# Side-chain changes in a minibinder against GG17324

The target was GG17324, from Schizophora flies, and the sequence used may be one domain of it: MLRIVVTLCLILSTVSATNVKQCKNKPFPLDVKIKDCEEPPCVVYKGTIAVMEVHFLGNNNNIKSITASTTAKVMGMNLPYALPDEVSDVCRNLLYGAICPIDKDEDVTYQFNFYVEPSFPEITADVTVTLNDAQNEPITCFVVACKLRKGATAGQMDGFLLDWTNPR

The starting design was a helical minibinder of 79 residues: NRLLRLYEESERMAHSFPSYHQFLFAAMGYAIELGLSERTMEALKKIAQSSKTPDEYVEKFREYIKNNPEALEEDAENQ

This is the structural model for those sequences.
Amino acid sequence: MLRIVVTLCLILSTVSATNVKQCKNKPFPLDVKIKDCEEPPCVVYKGTIAVMEVHFLGNNNNIKSITASTTAKVMGMNLPYALPDEVSDVCRNLLYGAICPIDKDEDVTYQFNFYVEPSFPEITADVTVTLNDAQNEPITCFVVACKLRKGATAGQMDGFLLDWTNPR
Amino acid sequence: NRLLRLYEESERMAHSFPSYHQFLFAAMGYAIELGLSERTMEALKKIAQSSKTPDEYVEKFREYIKNNPEALEEDAENQ
């Protein structure tokens, strides 16, 4: 039993980070893990939840509030995209029992869970992700190319899988 | 016609987003997806930059189509 549990932990520890780019003149995270993505552009499926983990260090003591923001670059224009509060409130989305306030050099991981609306265009865009303190100063920042695609199974999953095992 | 399809979609979703920038992300993203001409894409970029609301964008887009009928030929449906 213990050997099986240790083996599973080792398998999980081999998951590779996503090769994201640094924002010019801004702090960079320790690593970023976007589900199923090592080399951008990262494919994101419409009608699903995009999942990302951002591993970063506090840059000051007593950071009580951290807000995530995203900006997509489309046709050379930087278009801020307002995230729902339940996504952008970093302190409420820290993993492994971490809680704010966080201190300088404290190692924390933020889980970003974003529902990708089916109405989004199927394009590739450079997305800048910034985690900001209460003074709107960046704690960490990175850029990643994301490719939006139609979800392959959204409609079929309801009709095929759930018909056999009702109720839904 | 791709240009008219984009106009109709832009008008339809003008009130579907909490901010102008989220509306632009959708509208401009659809323009890219449709593969509109460079001339039309540049005009839409200028309209986006000079507008502050989705309604203003849609109004200027409608005026662009009215004043530039040759754009309809450039962005006709591909075979």

All structures and outcomes here were computed, so statements about binding describe predicted interface quality, untested by experiment.

The binder's second helix lay across target strands and loops. Its Phe25 sat among target Ala72, Val74, Tyr81, Phe120 and Pro121, with His21, Gln22 and Leu24 toward one end of the interface and Met28, Tyr30, Ile32 and Glu33 toward the other. The third helix covered target Met75 and Met77. Each mutant was compared with the parent sequence, meaning the best design up to then.

## 1. Ala26, Gly29 and Tyr30

The first mutant had valine in place of Ala26, glutamine in place of Gly29 and glutamate in place of Tyr30. Ala26 had grazed target Pro121, and Gly29 target Val74, Pro121 and Ile123. Tyr30 had rested on that proline and hydrogen-bonded to the target Ser119 backbone.

Predicted binding was greatly reduced, and no reliable pose emerged. Crowding at position 29 or loss of the tyrosine could have been responsible.

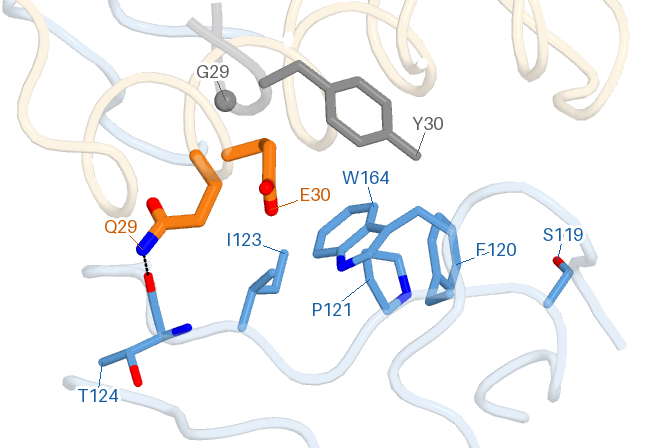
Glutamine in place of Gly29 and glutamate in place of Tyr30, with old side chains gray, new ones orange, and target residues, including Ser119, Pro121 and Ile123, blue. In every panel, a dashed line is a polar contact in that particular model; the text counts only contacts that most of the models share.

## 2. Glu33

Aspartate went in place of Glu33, which lay near the like charge of target Glu122. This was a poorer predicted binder, with no dependable placement. The shorter side chain may have had less freedom to turn its charge away.

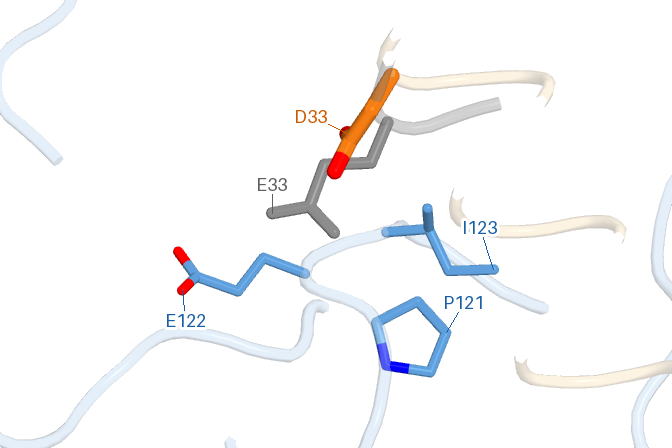
Aspartate in place of Glu33, beside target Pro121, Glu122 and Ile123.

## 3. Ala26, Gly29 and Gln49

This mutant combined tyrosine in place of Ala26, leucine in place of Gly29 and leucine in place of Gln49. The first two sites had skimmed target Pro121, while Gln49, on the third helix, had met target Met77.

The predicted loss was large and the pose uncertain. Replacing Gly29 again came under suspicion, though that change was never isolated.

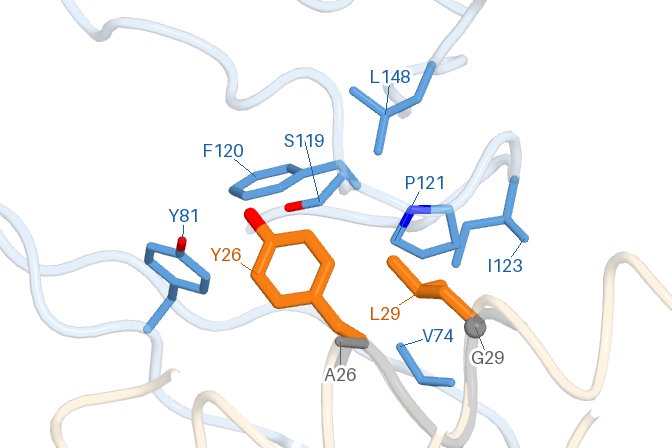
Leucine in place of Gly29 and tyrosine in place of Ala26, overlaid on the parent pose near target Val74, Pro121 and Ile123.

## 4. Ala26

Tryptophan was put in place of Ala26, which had only brushed target Pro121. Predicted binding was greatly improved, and this became the parent sequence. The indole made just glancing contact with target Ser119 and Pro121. It may have sheltered the loop's edge, but those contacts hardly explained so large an effect.

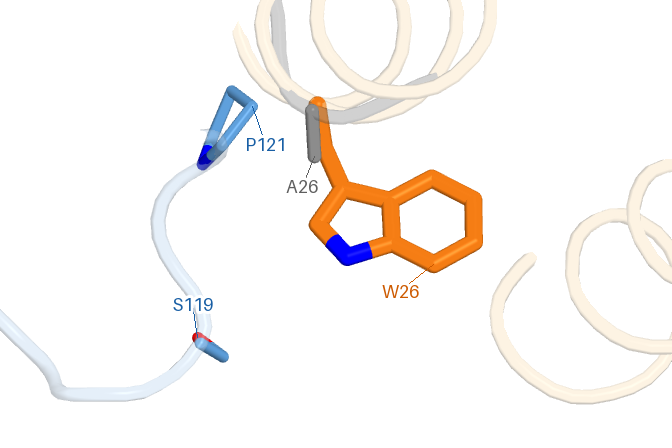
Tryptophan in place of Ala26, with target Ser119 and Pro121.

## 5. Phe25

Next came arginine in place of Phe25, the ring nestled among target Ala72, Val74, Tyr81, Phe120 and Pro121. The change was predicted to be severely damaging. No convincing complex formed, probably because a charged group suited this nonpolar hollow badly.

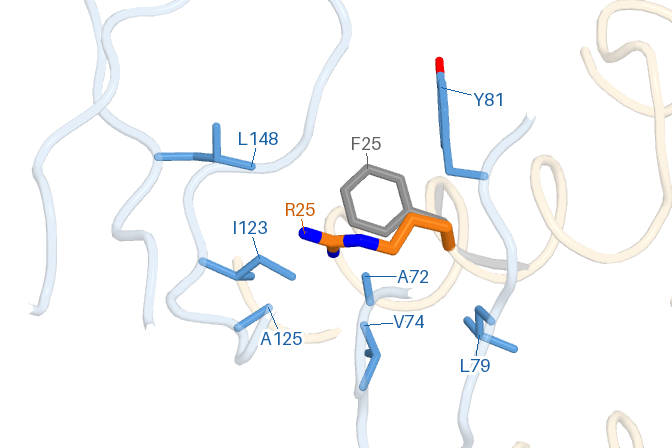
Arginine in place of Phe25, overlaid on the parent pose among target Ala72, Val74 and Tyr81.

## 6. Gln22

Methionine was tried in place of Gln22, which leaned on target Tyr81. Predicted binding was essentially unchanged, and glutamine stayed. Methionine reached target Tyr81 and Ala82, suggesting that either flexible side chain could cover this spot.

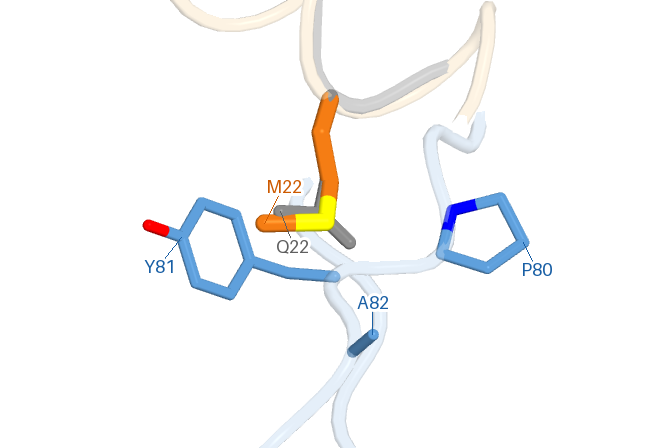
Methionine in place of Gln22 near target Pro80, Tyr81 and Ala82, with the old binder overlaid on the new pose.

## 7. Met41

On the third helix, lysine went in place of Met41, a neighbour of target Met75. This brought a predicted gain and was carried forward. Lysine kept the contact, presumably through its hydrocarbon stem while its charge faced water. Binder Leu34 also picked up target Trp164, which may have contributed.

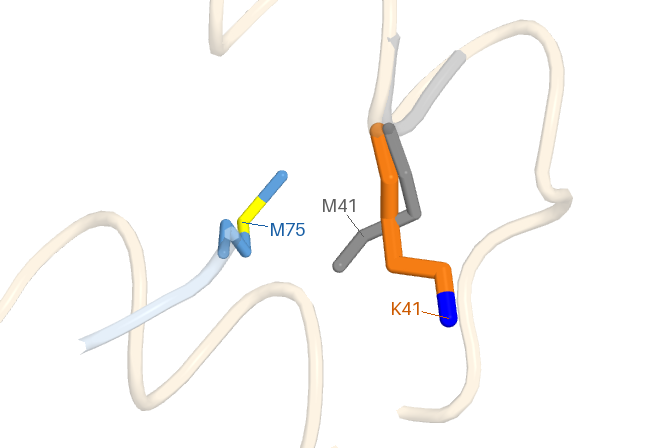
Lysine in place of Met41 beside target Met75, with the old binder overlaid on the new pose.

## 8. Glu9, Phe25 and Ile32

Here aspartate stood in place of Glu9, arginine in place of Phe25 and proline in place of Ile32. Glu9, on the first helix, had grazed target Phe160, Phe25 had filled its hollow, and Ile32 had lain against target Met75 and Ile123.

The mutant was a far poorer predicted binder and could not be placed reliably. The arginine had already been damaging alone, and proline probably distorted the helix too.

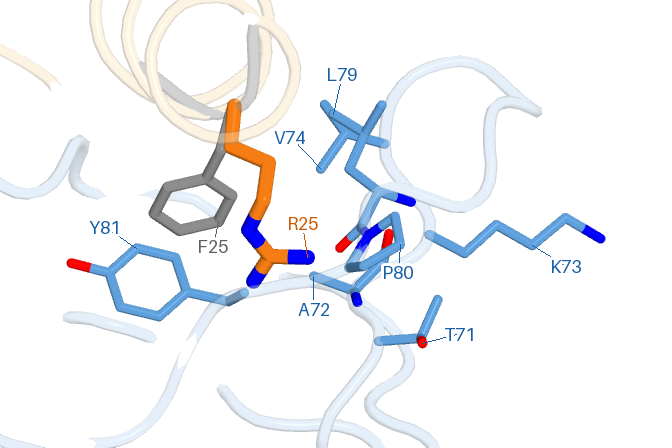
Arginine in place of Phe25, overlaid on the parent pose near target Ala72, Val74, Leu79 and Tyr81.

## 9. Glu33

Lysine was put in place of Glu33, which by now lay against target Glu122 and hydrogen-bonded to its backbone. A large predicted loss followed, with no trustworthy pose. The backbone bond apparently mattered more than relieving the repulsion between the acids.

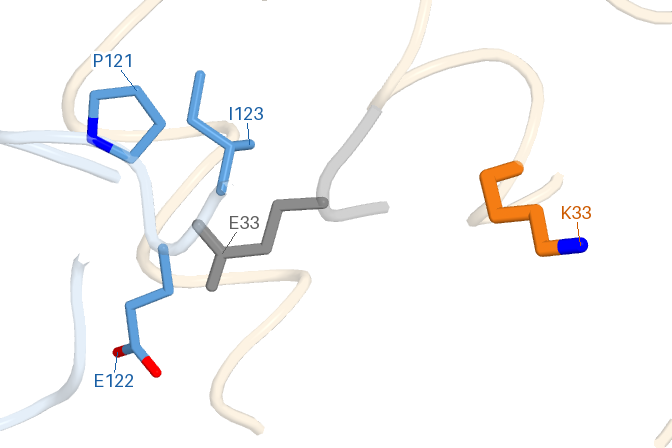
Lysine in place of Glu33, overlaid on the parent pose beside target Pro121, Glu122 and Ile123.

## 10. Leu6, Met13 and Ala48

The changes were tryptophan in place of Leu6, aspartate in place of Met13 and methionine in place of Ala48. Neither first-helix residue had made lasting target contact, whereas Ala48 had touched target Met77.

Predicted binding was sharply reduced. Trp6 and Asp13 brushed target Leu161 and Trp164 respectively, and Met48 stayed on target Met77. Binder Trp26 settled against target Ser119 to Pro121, but Tyr30 lost a hydrogen bond to the target Phe120 backbone. The first-helix changes may also have strained the fold.

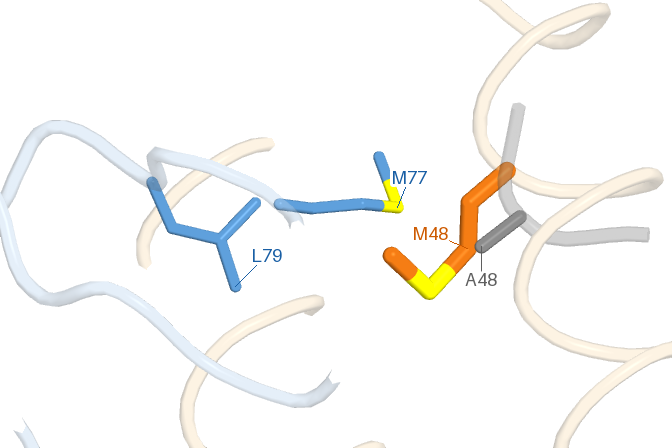
Methionine in place of Ala48, with target Met77 and Leu79.

## 11. Ile47

Leucine went in place of Ile47, a third-helix residue without persistent target contact. It was predicted to be tolerated, but was not kept. Leucine likewise stayed clear of the target. Binder Tyr30 again lost its bond to target Phe120, suggesting that this bond was dispensable.

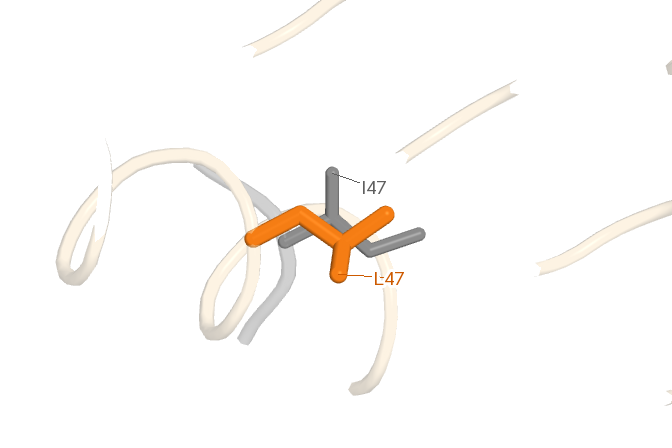
Leucine in place of Ile47, with no target residue near enough to draw.

## 12. His21, Met28 and Tyr30

This mutant carried serine in place of His21, leucine in place of Met28 and arginine in place of Tyr30. His21 had touched target Pro80, and Met28 target Met75 and Met77. Tyr30 had lain along target Ser119 to Pro121, hydrogen-bonding to the backbone.

Together the changes were predicted to be advantageous, and all entered the parent sequence. Ser21 added a hydrogen bond to the target Pro80 backbone, Leu28 retained target Met75, and Arg30 merely skimmed target Pro121. Binder Glu33 gained contact with that proline, while Leu34 left target Trp164. The serine's bond may have helped, but no single change could be credited.

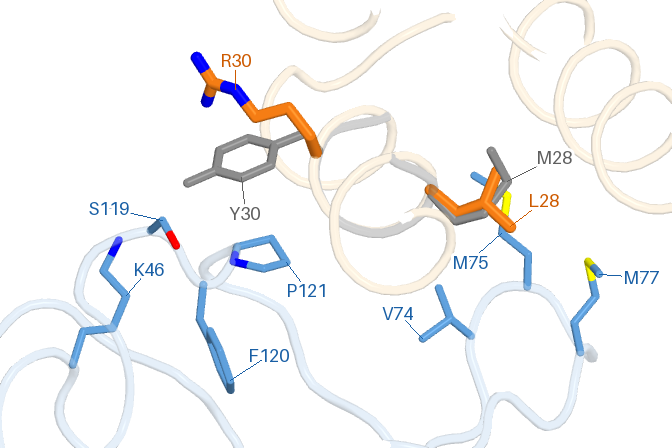
Arginine in place of Tyr30 and leucine in place of Met28, with target Met75, Met77, Ser119, Phe120 and Pro121.

## 13. Leu24

Methionine was tried in place of Leu24, which rested on target Leu79. Predicted binding was reduced. That contact survived, but binder Ala48 parted from target Met77, so branched leucine perhaps seated the neighbouring helix better.

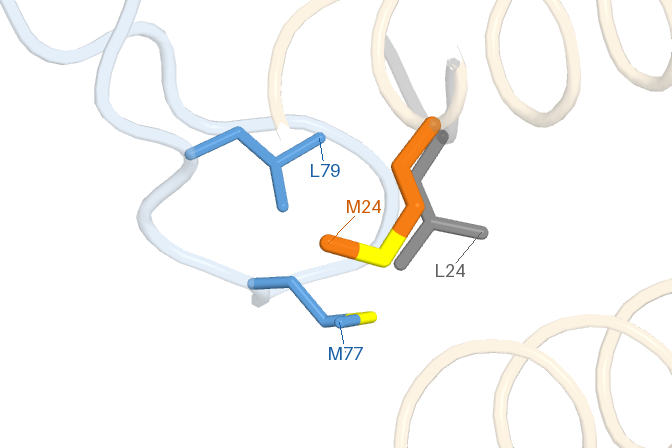
Methionine in place of Leu24, with target Met77 and Leu79.

## 14. Leu28

Phenylalanine went in place of Leu28, which sat against target Met75. The result was a poorer predicted binder. The ring reached target Val74, Met75 and Met77, yet binder Lys45 lost both its packing and its backbone hydrogen bond with target Met75. The added bulk probably displaced it.

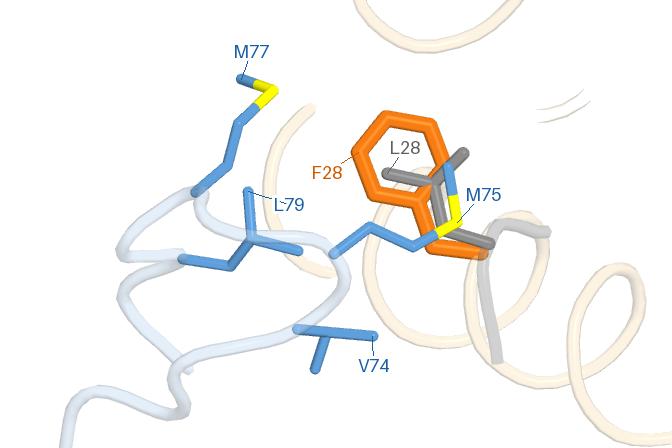
Phenylalanine in place of Leu28, among target Val74, Met75, Met77 and Leu79.

## 15. Glu33, Lys41 and Gln49

Histidine was put in place of Glu33, methionine in place of Lys41 and phenylalanine in place of Gln49. Glu33 had engaged target Pro121 and Glu122, Lys41 target Met75, and Gln49 target Met77.

The combination was predicted to be very damaging. His33 touched target Glu122 without the backbone bond, Met41 kept target Met75, and Phe49 only grazed target Met77, which binder Leu28 now reached. Earlier single changes pointed to positions 33 and 41 as likely contributors.

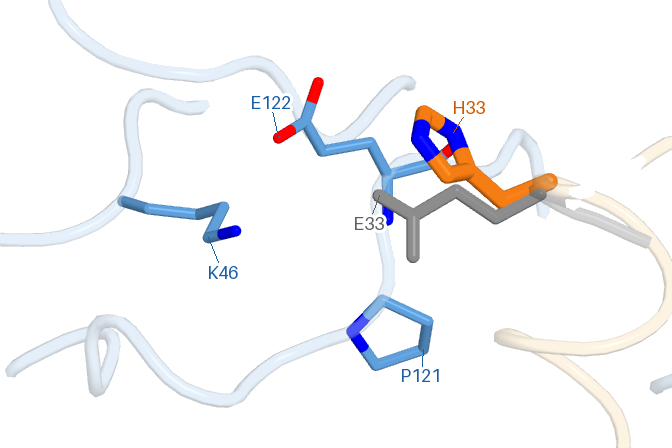
Histidine in place of Glu33, with target Lys46, Pro121 and Glu122.

## 16. Ile32

Valine went in place of Ile32, which bridged target Met75 and Ile123. Predicted binding was about the same, and isoleucine was retained. Valine held both contacts, so the extra carbon seemed unnecessary.

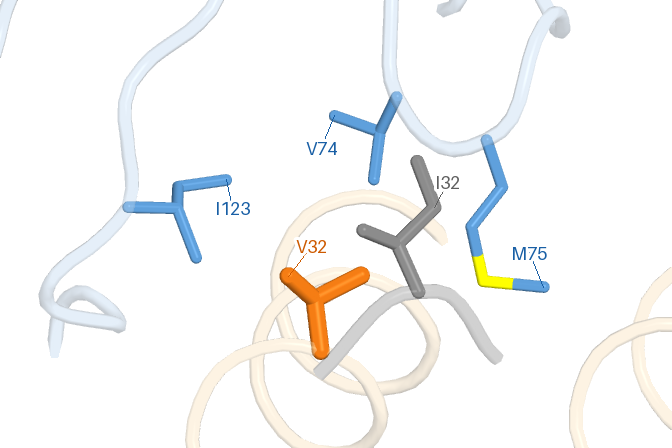
Valine in place of Ile32, with target Val74, Met75 and Ile123.

## The best design and what the target wants

The best design was mutant 12, a far better predicted binder than the start, carrying Ser21, Trp26, Leu28, Arg30 and Lys41: NRLLRLYEESERMAHSFPSYSQFLFWALGRAIELGLSERTKEALKKIAQSSKTPDEYVEKFREYIKNNPEALEEDAENQ

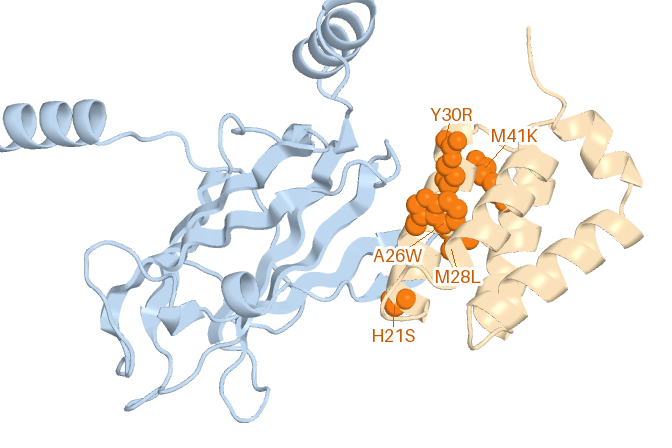
The final complex, with the target pale blue, the binder pale orange and side chains differing from the start as orange spheres.

The predictions favored a nonpolar centre: Phe25 in the hollow by target Val74 and Tyr81, Leu24 on target Leu79, leucine over phenylalanine at binder position 28, and isoleucine or valine at 32. Around it, binder Ser21, Gln22, Glu33 and Lys45 hydrogen-bonded to target backbone, although methionine served equally at 22, and Ala48 and Gln49 covered target Met77. Tryptophan was strongly favored over alanine at 26, and lysine was favored over methionine at 41.

The predictions argued against arginine at 25, extra bulk at 28, and shortening Glu33 or reversing its charge, despite its acidic neighbour. On the weaker evidence of combined changes, they also favored keeping Gly29 small and proline out of the second helix.